Designing a minibinder against an HK97 gp10 family phage protein

The target is an HK97 gp10 family phage protein from Clostridioides. Its binding site is mostly helical, with leucines and other hydrophobic residues bordered by lysines.

Target sequence: MSMEWNGFSELQQKLENLEKKVSNEIVDKALDGGSEVLLNGQKETVSVLTGNLLQSLGTFDKKGSGANKKVNVGIAHNQNRAATYGYYQEYGTTKMAGTSWMRRAWNMKIGEASSKIKEVLKESLKR

Starting binder, 63 residues: NPKRPPKGSTKEELLEYANELADEADDLIDEMERSGSKSDAQVDRLADILADLIVTIMDLMMQ

Backbone model:
């Protein structure tokens, strides 16, 4: 394992606190908008992107387990995605393909995705 | 926002950046709650911080 992520545990707690202050619905809508830009309309974009955010936090603490679904709820609250996400984390072929397209979309679309996420957040925060 | 680490930064650098963004977001939300104020500038600033935070977390996931 890389150096223990004391900052990561702290970040996870900060993200959980922020989610309580910022509605789950608002965060989910922002992720939907950003993932749409990154995937250009692929049907499973939201669950892959949201699942990756959840698993990143869970992976730093422990490797793919059913408990990740409940611990990772802090950033995204779509419960259906946890099962799919666990599969991606443990099997390289599907995970590699998903990660590869995300990196390419990231490199090409990061600015647009960020702007879309900001737009959705701004609209939602107005109430 | 703090200065975003350049592309190719280490996980530790991105993690530190994410922590700073989370702190700034938390501080701004607390300020908005205490003042009862929700100006266009505050909303824009908060949205910018949160968007950058989400993007930074996605970058961490791909490391």
């Amino acid at each position: 394992m890389s150096m223990e992520w004391n900052g990561f545990s702290e970040l996870q707690q900060k993200l959980e606190n922020l989610e309580k202050k910022v509605s789950n619905e608002i965060v989910d809508k922002a992720l939907d908008g950003g993932s749409e830009v990154l995937l250009n309309g692929q049907k499973e974009t939201v669950s892959v992107l949201t699942g990756n955010l959840l698993q990143s936090l869970g992976t730093f603490d422990k490797k793919g387990s059913g408990a990740n679904k409940k611990v990772n709820v802090g950033i995204a609250h779509n419960q259906n995605r946890a099962a799919t996400y666990g599969y991606y984390q443990e099997y390289g072929t599907t995970k590699m393909a998903g990660t590869s397209w995300m990196r390419r979309a990231w490199n090409m679309k990061i600015g647009e995705a960020s702007s879309k996420i900001k737009e959705v957040l701004k609209e939602s925060l107005k109430r | 926002n703090p200065k975003r680490p350049p592309k190719g930064s280490t996980k530790e650098e991105l993690l530190e950046y994410a922590n700073e963004l989370a702190d700034e977001a938390d501080d701004l939300i607390d300020e908005m709650e205490r003042s009862g104020s929700k100006s266009d500038a505050q909303v824009d600033r908060l949205a910018d911080i949160l968007a950058d935070l989400i993007v930074t977390i996605m970058d961490l996931m791909m490391q």

The binder engages through two helices. Helix 1 runs along the target from W5 to K21, while helix 2 meets target L15, V22 and the stretch from M102 to L125. All structures and binding effects here are inferred by computation, and none is measured. Each design is made from the best one so far, called the parent, and compared with it.

1. For this binder, A51T/I57M is predicted to help binding. On helix 2, T51 keeps alanine's contacts with target I117 and K118, adds S114 and hydrogen-bonds to the K118 backbone. Binder M57 stays against target L15 and trades target L53 for L11. Either side chain may fill its site better, but their effects cannot be separated. This design becomes the parent.

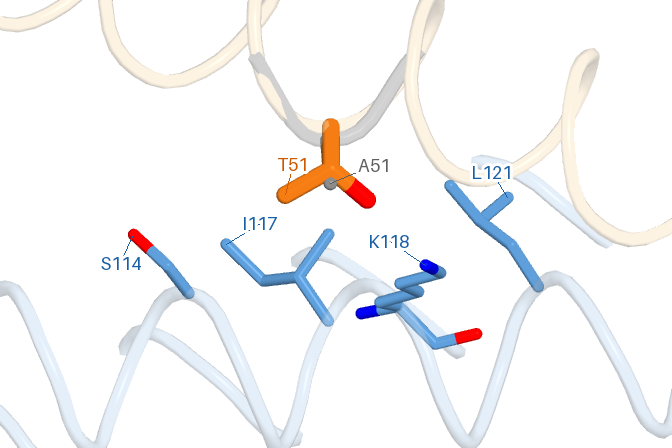
A51T beside target S114, I117, K118 and L121, with the old side chain gray, the new one orange and target residues blue. Each close-up shows one of several predicted models, with close polar atoms joined by dashes; some don't hold up in repeat predictions, and the text doesn't count them.

2. The predicted binding change for K11I/E12F is essentially none. Both helix 1 positions lose touch with target W5 despite becoming hydrophobic, and binder L15 loses target G7 and L11. This suggests that the contacts at this end of the helix contribute little. The parent stays.

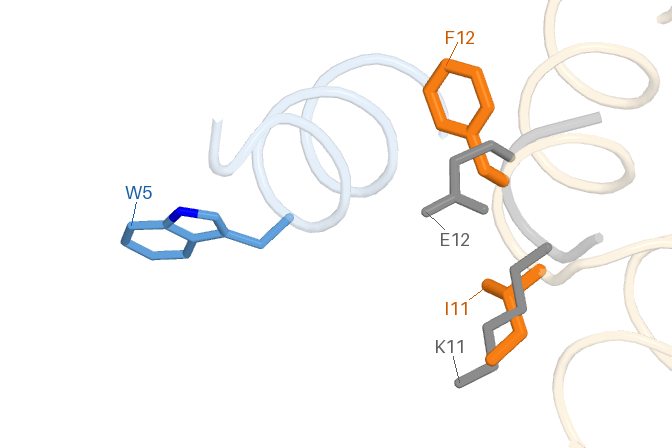
K11I/E12F near target W5.

3. On K11G/D30N, the computed verdict is neutral. In helix 1, glycine only grazes target W5, and N30 replaces the salt bridge to target K21 with a hydrogen bond. Binder L60 picks up W5. A neutral polar partner seems adequate for K21 here, but neither replacement is kept.

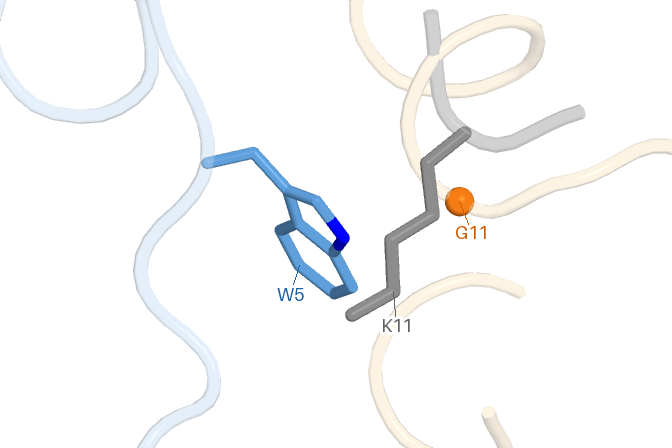
K11G near target W5.

4. For this binder, M57I/M58I is predicted to hinder binding. On helix 2, position 57 trades target L11 back for target L53, and position 58 keeps target W106 but loses L38. Binder D59 also loses its salt bridge to target R103. Branched isoleucine probably lacks the reach of flexible methionine. Both methionines stay.

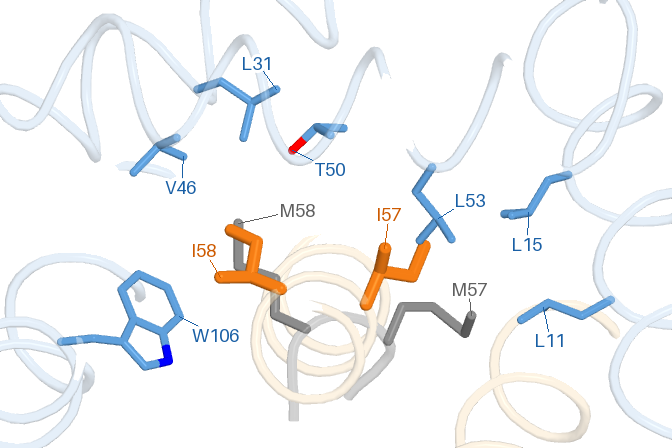
M57I/M58I among target L11, L15, L53 and W106.

5. The predicted change in binding for L15F/V55S is a decrease. On helix 1, F15 retains target G7, F8 and L11 but loses W5. On helix 2, S55 gives up nonpolar contact with target W106 and I110 for a hydrogen bond to S114, while binder D59 and M62 lose target R103. The hydrogen bond may not repay the lost burial, and the parent stands.

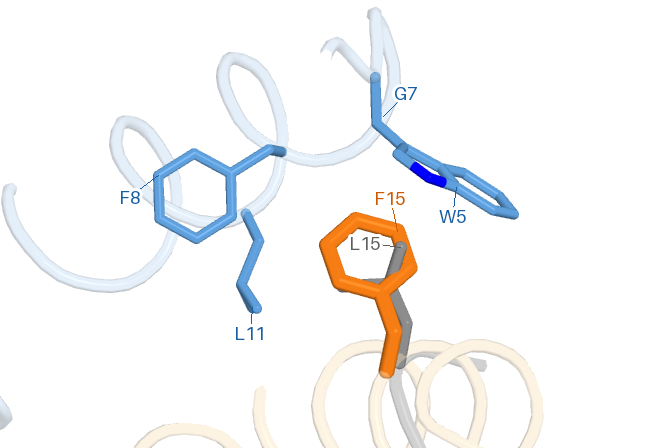
L15F beside target W5, G7, F8 and L11.

6. T51A/M61I/M62A is computed to be a loss. Along helix 2, A51 gives up target S114 and the hydrogen bond to the K118 backbone, and A62 no longer reaches target R103 or W106. Binder I61 finds target K70, which apparently cannot offset two shortened side chains. The parent is retained.

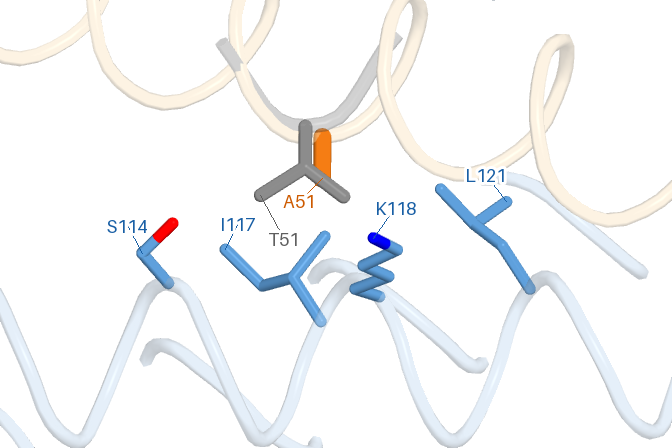
T51A beside target S114, I117, K118 and L121.

7. For this binder, K38R/V55F is predicted to hinder binding severely. Loop residue R38 preserves the hydrogen bond to the backbone of target L125. Binder F55 leaves target W106 and spreads over I110, A113, S114 and I117, while binder T51 loses its hold on target K118. The ring is the likelier culprit, perhaps too bulky for helix 2 to seat well. Neither replacement is kept.

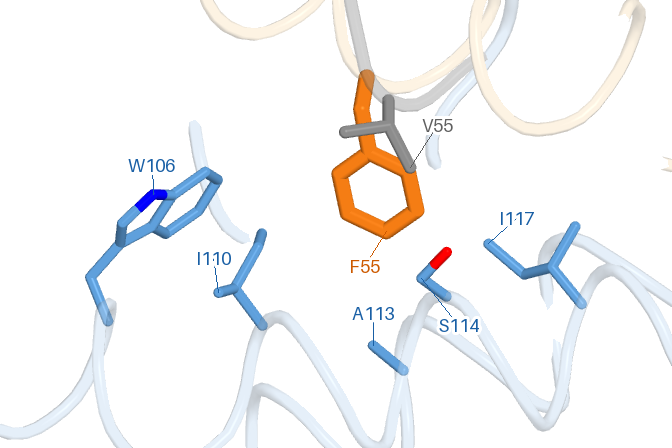
V55F among target W106, I110, A113, S114 and I117.

8. Predicted binding is about unchanged by E12A/M57K. Binder A12 loses target W5. Binder K57 loses target L11 but still touches L15 and hydrogen-bonds to the backbone of target N68. Lysine's long hydrocarbon stem may partly stand in for methionine while its tip finds a polar partner. The parent stays.

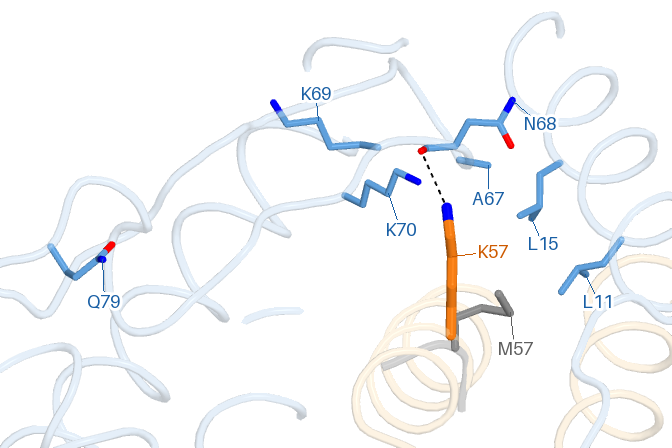
M57K with target L11, L15 and N68.

9. For D26Y/M62Q, the computed verdict is neutral. On helix 1, Y26 exchanges the salt bridge to target K21 for contact with N17, L18 and K21 and hydrogen bonds to the backbones of K14 and L18. Binder Q62 keeps target W106 but loses R103. Gains and losses may cancel, and neither replacement goes forward.

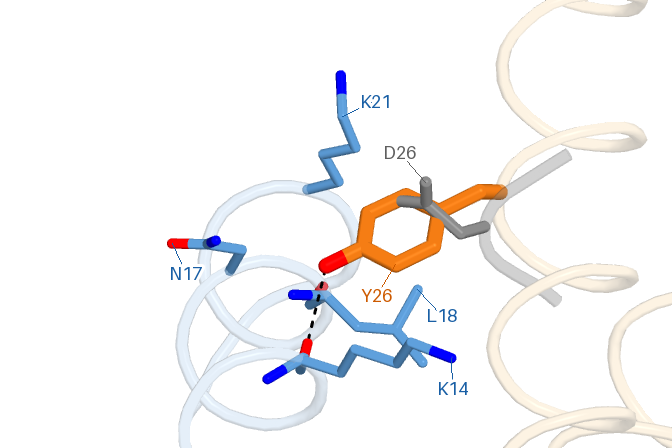
D26Y beside target K14, N17, L18 and K21.

10. For this binder, K38T/A47K is expected to hinder binding. The shorter T38 loses the loop's bond to target L125. On helix 2, K47 adds contact with L125, but binder D44 loses its salt bridges to target K118 and K122. A positive charge probably sits poorly beside those lysines. The parent stands.

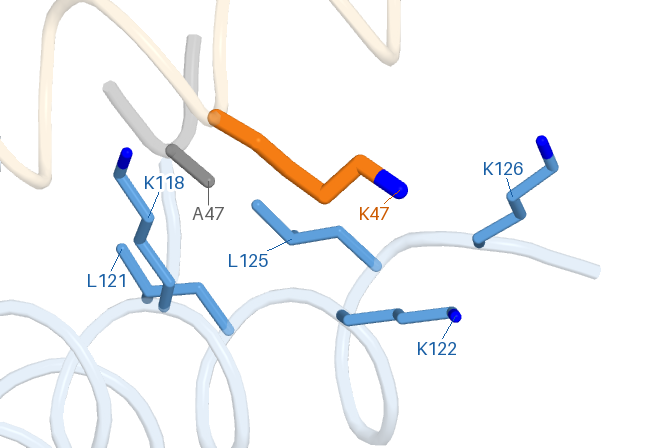
A47K among target K118, L121, K122 and L125.

11. The predicted binding change for D26M/M32I/M61D is a decrease. The binder shifts on the target, with M26 abandoning the salt bridge to target K21 for contact with E10, L11 and K14. Binder I32 only brushes target L18. Binder D61 hydrogen-bonds to target S2 but lies near the like charge of E4. The lost bridge or that repulsion could be responsible, and the design is dropped.

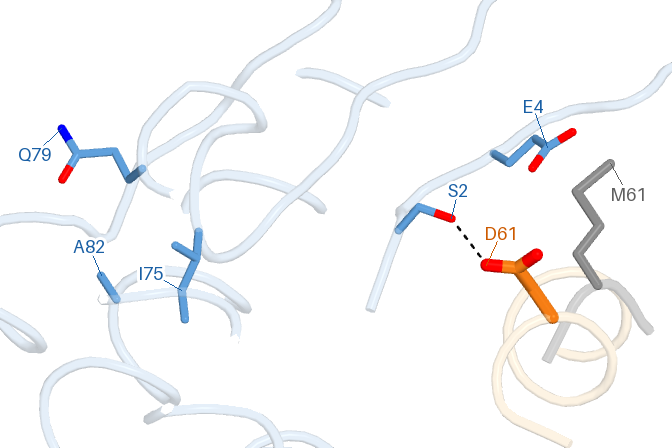
M61D near target S2 and E4.

12. On A25Y/D30I, the computed verdict is a loss. In helix 1, Y25 keeps target L18, bonds to its backbone and reaches V22, while I30 forfeits the salt bridge to target K21. Binder N19 loses target L11 and K14, so the larger side chain may gain local contact at the expense of the helix's overall fit. The parent stays.

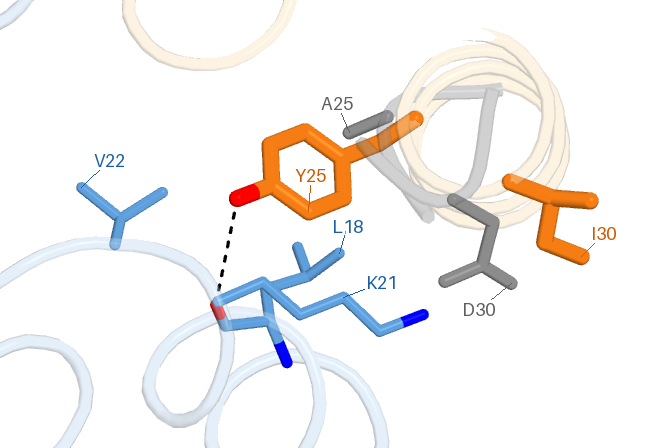
A25Y/D30I beside target L18, K21 and V22.

13. For this binder, A25G/M61D is predicted to help binding. Binder G25 makes only faint contact with target L18, where alanine rested, and D61, at a previously unengaged position, just grazes target N72. Binder D48 gains contact with target K118, but several hydrophobic contacts disappear. The contacts do not explain the improvement. Both replacements join T51 and M57 in the new parent.

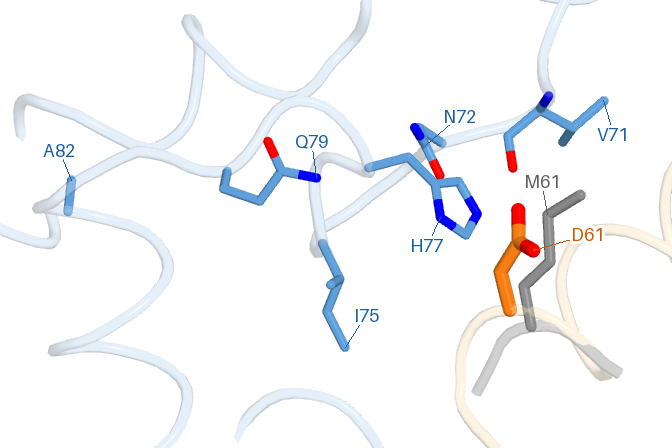
M61D near target V71, N72 and I75.

14. The predicted binding change for A22L/A47K/M58S is a large decrease. In the parent, A22 lies against target K14, A47 against K118 and K122, and M58 against W106. The variant cannot be placed reliably on the target, so its contacts are unknown. Crowding, charge repulsion and lost hydrophobic burial are all plausible causes. The parent is retained.

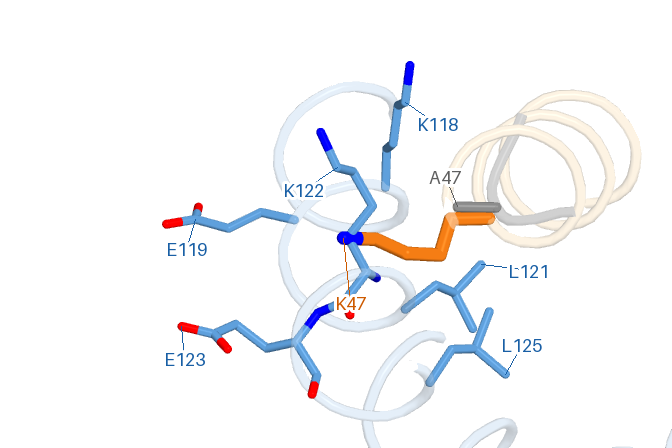
A47K, with the variant laid onto the parent's pose, near target K118, L121, K122 and L125.

15. E12D/I29V/L46K is computed to be a heavy loss. Binder position 12 remains out of contact, and V29 still touches target K21. On helix 2, K46 keeps target L125 and bonds to the K21 backbone, while binder D26 loses its salt bridge to K21. Placing a charge in a leucine's site near a target lysine is the likeliest cost. The design is dropped.

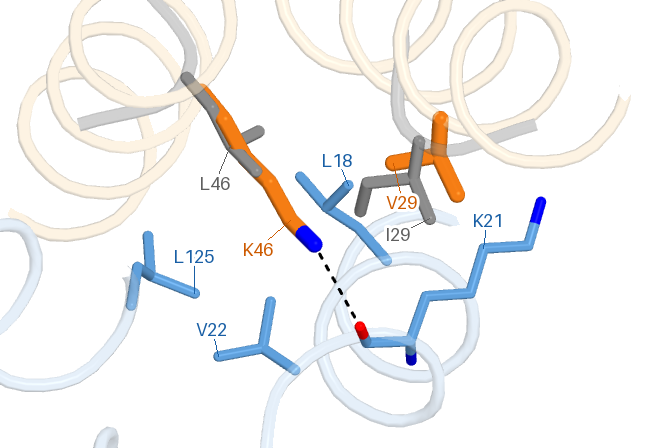
I29V/L46K among target L18, K21, V22 and L125.

16. For this binder, D26M/D59E is predicted to hinder binding. On helix 2, E59 keeps target W106. Binder M26 again leaves target K21 for E10, L11 and K14, the pose moves, and binder N19 loses its hydrogen bond to K14. The echo of design 11 suggests that methionine here draws helix 1 out of position. The parent stays.

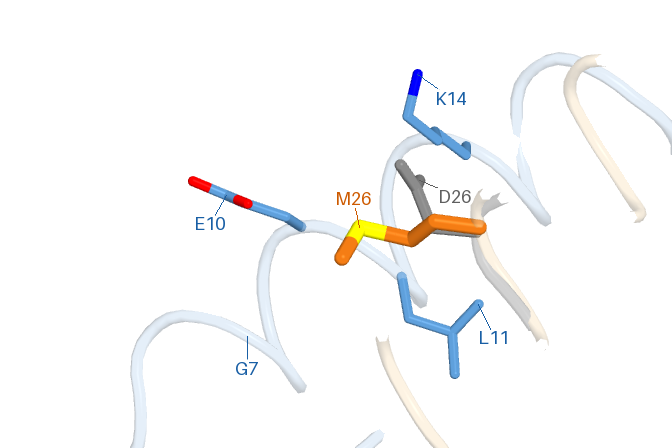
D26M, with the parent laid onto the new pose, near target G7, E10, L11 and K14.

17. The predicted binding change for L15M/K38R is negligible. Binder M15 settles against target F8, which leucine only skims in the parent. Binder R38 keeps the backbone bond to target L125 but loses the one to R127. These conservative replacements are not kept, though their tolerance supports blaming F55 in design 7.

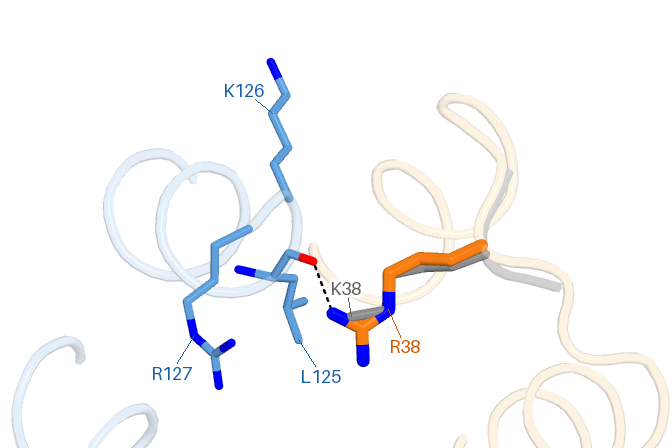
K38R beside target L125, K126 and R127.

18. On E12A/D44E/I54R, the computed verdict is a gain. Binder position 12 stays out of contact. On helix 2, E44 keeps the salt bridge to target K122 and rests against it, but loses the bridge to K118. Binder R54 keeps target L31, trades I117 for L15 and V71, and pairs with target E19. Binder M57 and L60 also gain target F8. Arginine plausibly suits a hydrophobic patch with an acid at its edge, although no design isolates it. All three replacements are kept.

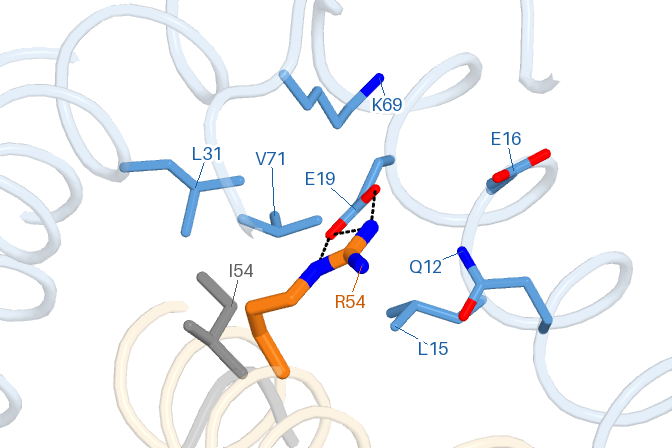
I54R among target L15, E19, L31 and V71.

Design 18 is the best overall and is predicted to bind far better than the start. It carries E12A/A25G/D44E/A51T/I54R/I57M/M61D, and its modelled interface is a confident one.

Final sequence: NPKRPPKGSTKAELLEYANELADEGDDLIDEMERSGSKSDAQVERLADILTDLRVTMMDLDMQ

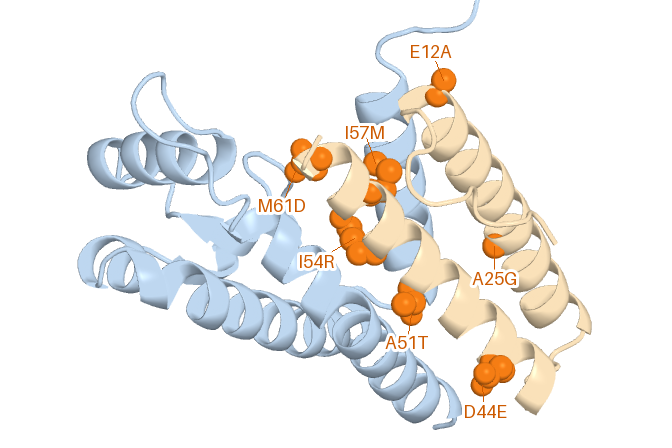
The final complex, with the target pale blue, the binder pale orange and side chains that differ from the start as orange spheres.

The predictions favor a binder whose helix 2 carries most of the interface. They favor nonpolar side chains of matching size: L46 against target L125, compact V55 against W106 and I110, and long M58 and M62 against W106. Binder M57 covers target F8, L11 and L15, though lysine is tolerated there. Small residues suit binder positions 47 and 51, where threonine can also bond to the target backbone. Because replacements come in groups, these individual preferences remain inferences.

Around that core, the predictions favor complementary charges: binder acids at 23, 26, 44, 48, 59 and 61 facing target K14, K21, K122, K118, R103 and K62 respectively, and arginine at 54 facing target E19. A long basic residue at binder position 38 reaches the backbone of the target's C-terminal end, while positions 11 and 12 are permissive. On the binder, the predictions disfavor lysine at 46 or 47, phenylalanine or serine at 55, shorter side chains at 58, and methionine at 26, even though a hydrogen-bonding tyrosine is tolerated there.